# Shaping a nanobody against Vibrio regulator of ribonuclease activity A

The surface this nanobody covers on Vibrio regulator of ribonuclease activity A is largely loop and helix, mixing hydrophobic patches with polar and charged side chains. All structures and binding outcomes here are computed predictions, not experimental measurements.

Target sequence: MNEHYEQKLKQALRQKSVMPYLTIILGPTKEQCPVHTKNKGLVLPVDDRYWTEFPMRETSACRCSIRQVSKYEYQKLKAEGVLEVPVD

Starting nanobody: EVQLVESGGGLVQPGGSLTLSCAASGSIRYFLVMAWYRQAPGKKRELVAGIISSVNTKYMDSVKGRFTISRDNAKNSVYLQMNSLRAEDTAVYYCAAAQTYGTRGTFDYWGQGTLVTVSS

Modelled complex:
Amino acid sequence: MNEHYEQKLKQALRQKSVMPYLTIILGPTKEQCPVHTKNKGLVLPVDDRYWTEFPMRETSACRCSIRQVSKYEYQKLKAEGVLEVPVD
Amino acid sequence: EVQLVESGGGLVQPGGSLTLSCAASGSIRYFLVMAWYRQAPGKKRELVAGIISSVNTKYMDSVKGRFTISRDNAKNSVYLQMNSLRAEDTAVYYCAAAQTYGTRGTFDYWGQGTLVTVSS
């Protein structure tokens, strides 16, 4: 696991009680990261397996990172309809 | 190799309940999106419910309030609780999964289906 990403994930886990969610920050070359670009706008619990199964910066093509999201921001995003399942 | 295996289908009276289960086996241990689809004879396959991880859900309008999708990410399983069943819910129900998003509305893995029959 990339050292920068691992440190950010460990920090987020320590702060889980205050900032319980994570979201993806796409890098400047986001079209070169096929996994995380497809998941733009994803917000999941900090302890969700997604963050260890699809880790950021595992290849040179991935410059993505994570950002912590509060419970209130999560509820606002959900109410705005931006967290809906992308299936028809 | 990945296999999705549905269970819990059967014959049930109108107003009854069933719980469908789908377990993933094989080398892939995590799916971001799981869903239930159904297909009745002579009709096209339609989405019943979908879930991202264990948190965000979507339901077709005709099942809202009656069906609940849920997920145990530790076991890589998805469930469909079906209550207040009606004759129009009769169909083959399919489990579907994707490791990440593909093209919107597409899934890489499908089960073989389980039959639900709602009849007197």

Numbering is sequential along each chain. Mutated residues belong to the binder, and the partners they touch belong to the target.

## T100I

Problem: Thr100 in CDR3 rests against target Phe54. Is T100I predicted to be a poorer binder than the starting design?

Solution: No, an equivalent one, and the starting design stays. Isoleucine keeps Phe54 and adds Val35, apparently to little benefit.

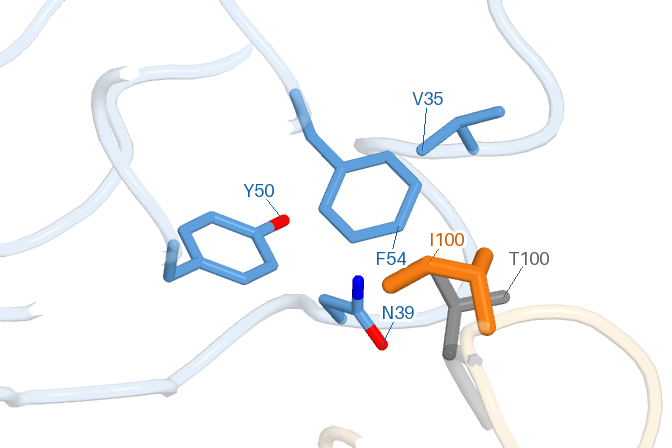
T100I, with the old side chain gray, the new one orange, and target Val35 and Phe54 among the blue residues. Throughout, dashed lines are the polar contacts of just the one model drawn; the text goes by what most predictions agree on, which may be fewer bonds.

## L32Y + T100S + F107M

Problem: Leu32 in CDR1 touches target Leu42 and Tyr50; in CDR3, Thr100 meets Phe54 and Phe107 meets Val87. Is this mutant predicted to bind more strongly?

Solution: No, it appears weaker and is dropped. Tyr32 loses Tyr50, Ser100 shifts to Lys38, and Met107 only grazes Val87. Reduced hydrophobic packing may be responsible.

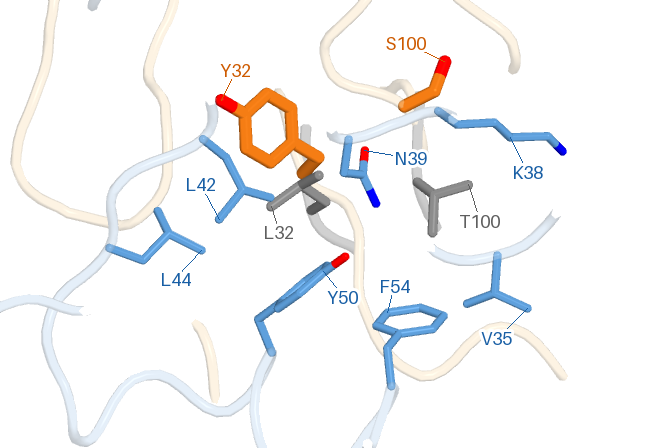
L32Y and T100S near target Lys38, Leu42, Tyr50 and Phe54.

## L32H

Problem: Leu32 lies against target Leu42 and Tyr50. With histidine there, does the modelled binder hold on as well as before?

Solution: No, far less well, so leucine stays. No reliable bound arrangement emerges, suggesting that a polar ring suits this hydrophobic patch poorly.

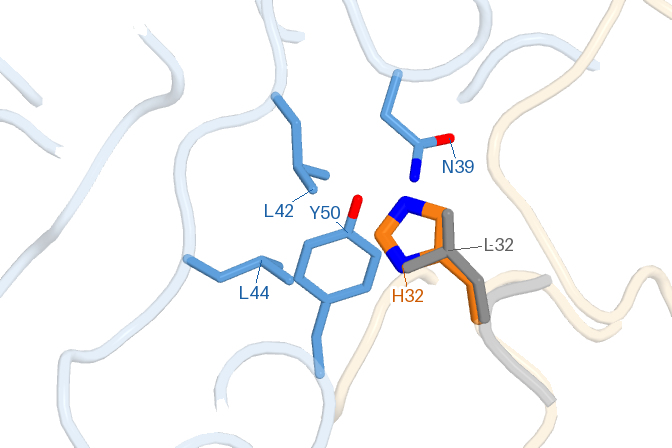
L32H beside target Leu42 and Tyr50.

## V55L

Problem: Val55 in CDR2 touches target Pro45. Does V55L weaken or strengthen the predicted association?

Solution: Neither, and valine stays. Leucine also reaches Tyr21, Leu44 and Tyr74, while binder Tyr101 loses Lys38. Wider contact need not bring a gain.

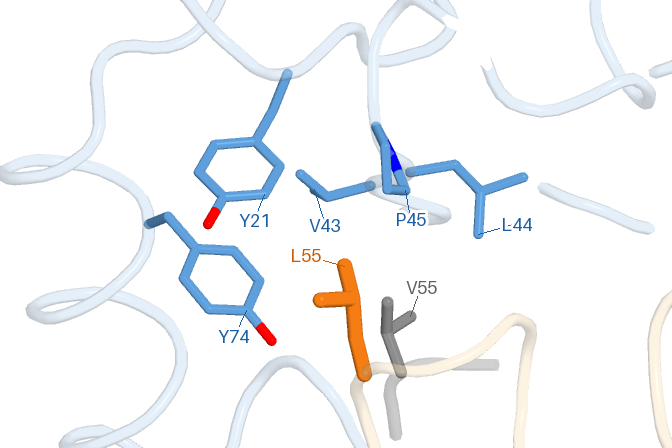
V55L among target Tyr21, Leu44, Pro45 and Tyr74.

## T100N

Problem: Thr100, next to target Phe54, becomes asparagine. Is this mutant a poorer binder in the model?

Solution: No, a better one, and it becomes the best design so far. Asn100 leans on Lys38, although binder Arg104 loses its salt bridge to Asp88. The amide may suit the polar loop around target Lys38.

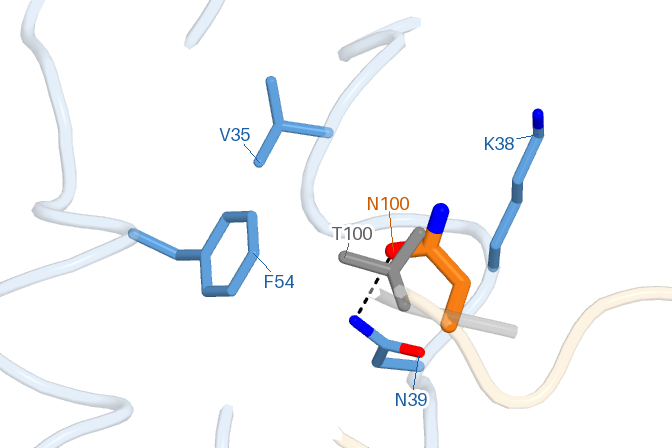
T100N with target Lys38, Asn39 and Phe54.

## Y101I

Problem: Tyr101 in CDR3 contacts target Asn39, Leu42 and Pro86, and its backbone hydrogen-bonds to Asn39. Is Y101I predicted to bind more strongly?

Solution: Yes, it appears to, and the mutation is carried forward. Isoleucine preserves those contacts. Elsewhere in the binder, Lys58 gains a salt bridge to Glu84, Asn100 meets Asn39, and Gly102 bonds backbone to backbone with Lys38, while Val33 and Ile52 leave Pro86. A smaller side chain perhaps lets CDR3 settle closer.

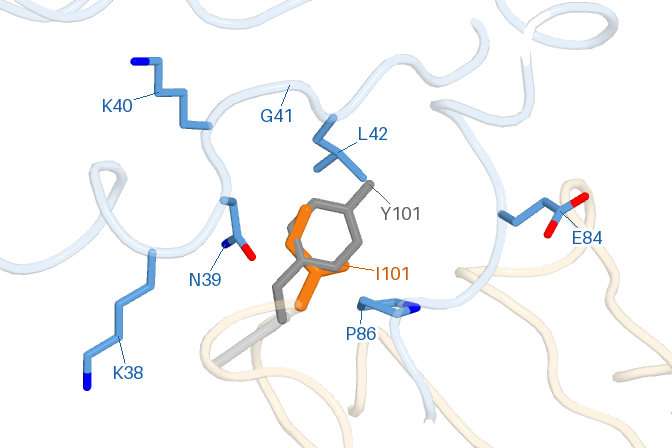
Y101I near target Asn39, Leu42 and Pro86.

## L32N + V33I + S53T

Problem: Leu32 touches target Leu42 and Tyr50, and its neighbour Val33 grazes Val85. Ser53 in CDR2 meets Leu44 and hydrogen-bonds to Asp48. Is this mutant expected to hold on as well?

Solution: No, far less well, and it is discarded without a dependable pose. Polarity at position 32 is a plausible cause, as with histidine, but the three effects cannot be separated.

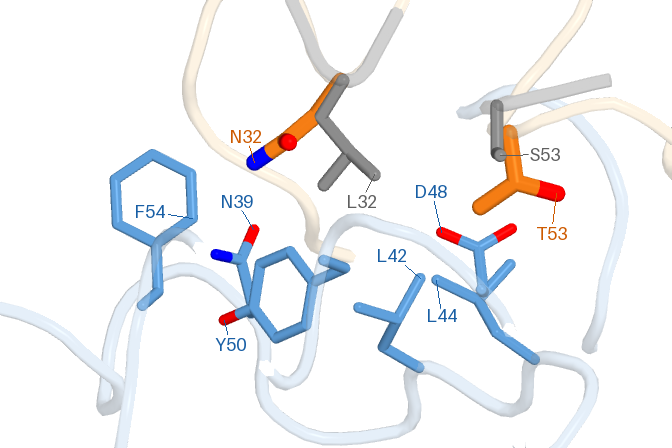
L32N and S53T laid onto the earlier design's pose, near target Leu42, Asp48 and Tyr50.

## Y30W + I51L + S53N

Problem: Tyr30 in CDR1 lies against target Arg49, Tyr50, Glu53 and Phe54. Both it and Ser53 hydrogen-bond to Asp48, while Ile51 in CDR2 brushes Val85. Do these mutations weaken or strengthen the computed association?

Solution: They weaken it greatly and are dropped. Trp30 loses Asp48 and Glu53, Asn53 keeps Asp48 but loses Leu44, and Leu51 changes little. Binder Arg29 also loses its bonds to Arg49 and Glu53, so added bulk may be displacing CDR1.

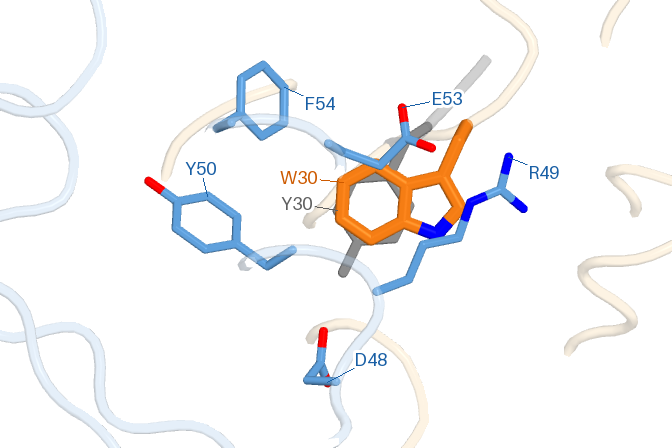
Y30W with target Asp48, Arg49, Tyr50, Glu53 and Phe54.

## N100V

Problem: Asn100 now touches target Lys38 and hydrogen-bonds to Asn39. Is N100V predicted to be a poorer binder than the best design so far?

Solution: Yes, poorer, so asparagine stays. Valine contacts Phe54 instead, which probably cannot repay the lost hydrogen bond.

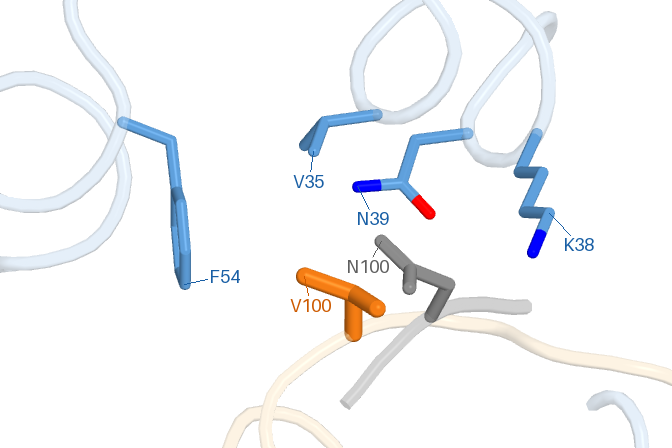
N100V near target Lys38, Asn39 and Phe54.

## S53L + T103R + F107M

Problem: Ser53 engages target Leu44 and Asp48, while Thr103 and Phe107 in CDR3 currently have no steady partner. Is this mutant predicted to bind more strongly?

Solution: No, it appears far weaker, has no trustworthy pose, and is rejected. Leucine cannot replace serine's hydrogen bond to Asp48, a possible cause, though the other mutations may contribute.

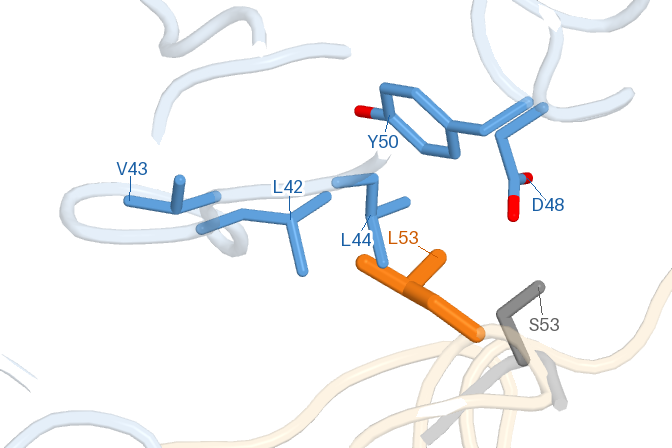
S53L laid onto the earlier design's pose, near target Leu44 and Asp48.

## N100T

Problem: Asn100, which engages target Lys38 and Asn39, reverts to threonine. Does the modelled binder still hold on as well?

Solution: No, less well, and asparagine remains. Threonine returns to Phe54, and binder Lys58 loses its salt bridge to Glu84. Polarity alone seems insufficient; the amide's reach probably matters.

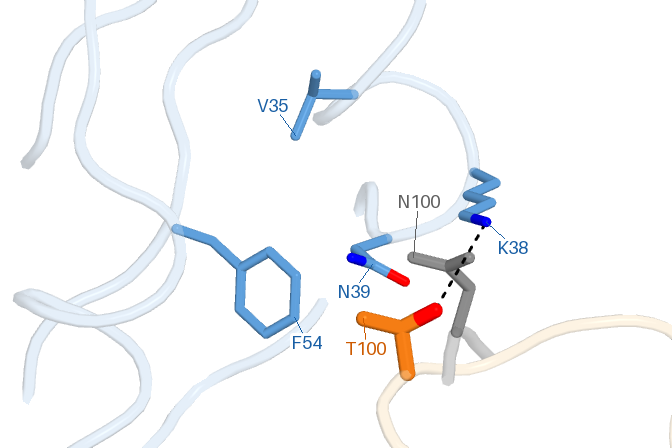
N100T beside target Lys38, Asn39 and Phe54.

## L32P + N100D + G105A

Problem: Leu32 touches target Leu42 and Tyr50, Asn100 bonds to Asn39, and Gly105 in CDR3 shares a backbone hydrogen bond with Pro86. Does this mutant weaken or strengthen the predicted association?

Solution: It weakens it and is set aside. Ala105 keeps its bond, but Pro32 trades Leu42 for Phe54, and Asp100 retains only Lys38. Either loss could matter.

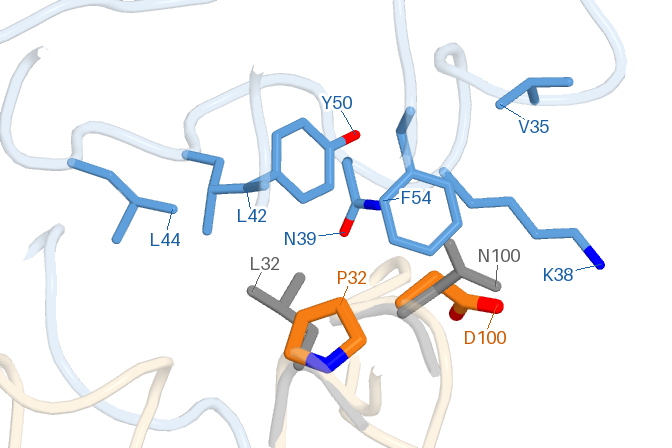
L32P and N100D with target Lys38, Asn39, Leu42 and Tyr50.

## L32F + V33L + G105A

Problem: Leu32 sits on target Leu42 and Tyr50, Val33 skims Val85, and Gly105 bonds to Pro86. Is this mutant computed to be a poorer binder?

Solution: Yes, far poorer, and it is dropped. Phe32 adds Asn39, Leu33 reaches Val87, and Ala105 keeps its bond. However, binder Asn100 and Ile101 both lose their hydrogen bonds to Asn39, perhaps crowded out by the new ring.

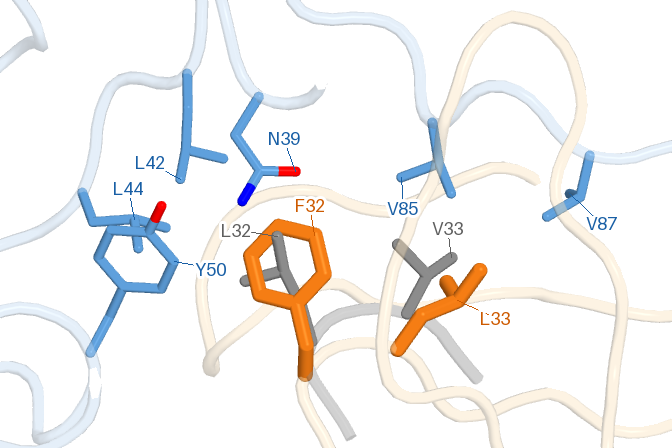
L32F and V33L near target Asn39, Leu42, Tyr50 and Val87.

## G50Y

Problem: Gly50 in CDR2 makes only glancing contact with target Val85. Is G50Y predicted to bind more strongly?

Solution: No, it appears comparable, so glycine stays. The new tyrosine touches Val85 and Val87 and hydrogen-bonds to the Val85 backbone. Binder Lys58 loses Val85, possibly offsetting the gain.

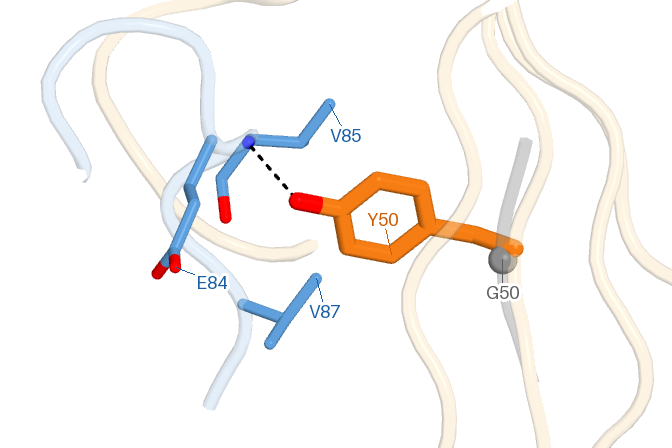
G50Y with target Glu84, Val85 and Val87.

## R29S + G102R + G105S

Problem: Arg29 in CDR1 forms a salt bridge with target Glu53 and bonds through its backbone to the like-charged Arg49. Gly102 and Gly105 make backbone bonds to Lys38 and Pro86. Is this mutant expected to hold on as well?

Solution: Yes, just as well, though it is not adopted. Ser29 hydrogen-bonds to Arg49 and Glu53, Arg102 adds a bond to the Lys40 backbone, and Ser105 loses Pro86. Gains and losses may cancel.

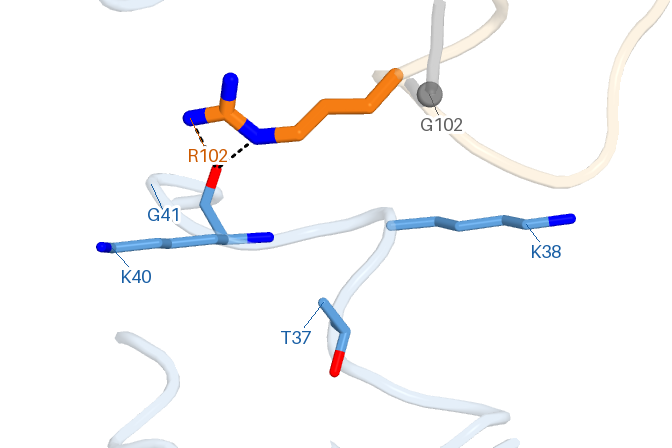
G102R near target Lys38 and Lys40.

## V33M

Problem: Val33 scarcely reaches target Val85. Does V33M weaken or strengthen the modelled association?

Solution: Neither, and the best design so far stands. Methionine lies against Val85 and Pro86; the contacts do not explain why this brings no gain.

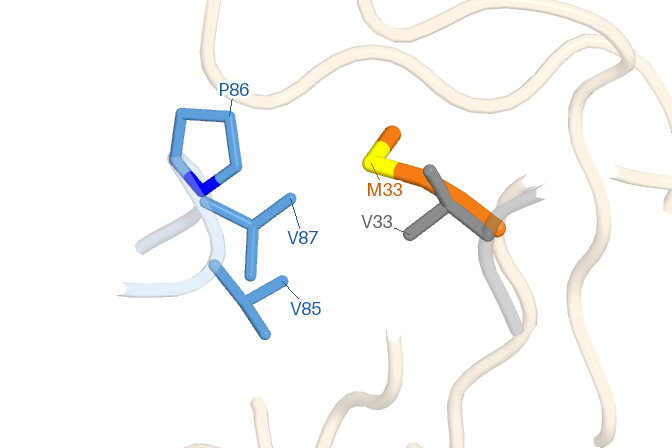
V33M beside target Val85, Pro86 and Val87.

## Y30Q + V33I + F107L

Problem: Tyr30 bonds to target Asp48 and covers the adjoining helix, Val33 grazes Val85, and Phe107 lacks a steady partner. Is this mutant predicted to be a poorer binder?

Solution: No, a better one, and all three mutations are kept. Gln30 hydrogen-bonds to the target Tyr50 backbone and, through its own backbone, to Glu53. Ile33 meets Pro86 and Val87, Leu107 meets Val87, and binder Arg29 trades Arg49 and Glu53 for Phe54. Both new bonds and hydrophobic packing may help, but no mutation can be credited alone.

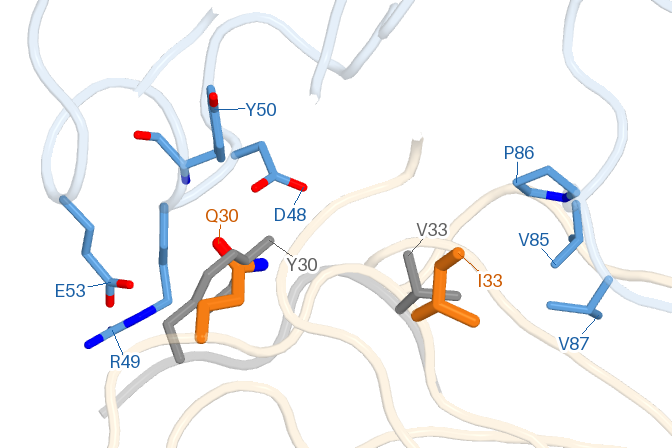
Y30Q and V33I with target Tyr50, Glu53, Pro86 and Val87.

## What this target wants

The best design overall carries Y30Q + V33I + T100N + Y101I + F107L. Its interface is confidently modelled, and it is predicted to bind far better than the start.

Final sequence: EVQLVESGGGLVQPGGSLTLSCAASGSIRQFLIMAWYRQAPGKKRELVAGIISSVNTKYMDSVKGRFTISRDNAKNSVYLQMNSLRAEDTAVYYCAAAQNIGTRGTLDYWGQGTLVTVSS

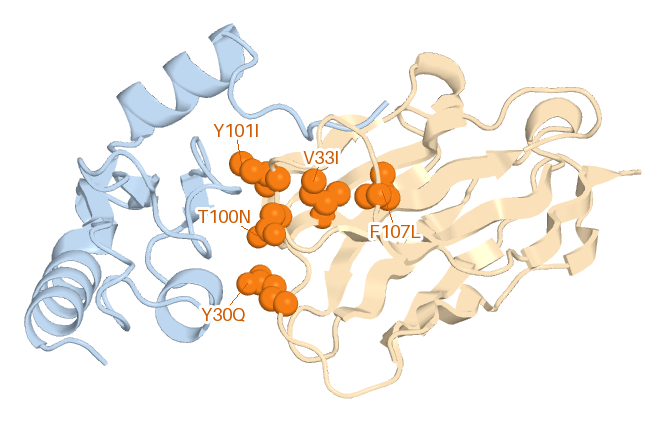
The final complex, with the target pale blue, the binder pale orange, and mutated side chains as orange spheres.

The predictions favor leucine at binder position 32, against target Leu42 and Tyr50. Along the target's Lys38 and Asn39, they favor asparagine at 100 and isoleucine at 101, the two individually demonstrated gains. The favored design also keeps a small hydrogen-bonding serine at 53 for target Asp48, and combines glutamine at 30 with aliphatic side chains at 33 and 107 beside target Val87.

They argue against histidine at 32 and against valine or threonine at 100. Other replacements of Leu32 or Ser53 also look risky, though they appear only in combinations. Extra bulk alone at binder positions 33, 50 or 55 adds contacts without predicted benefit, and preserving the hydrogen bonds to target Asn39 appears to matter more.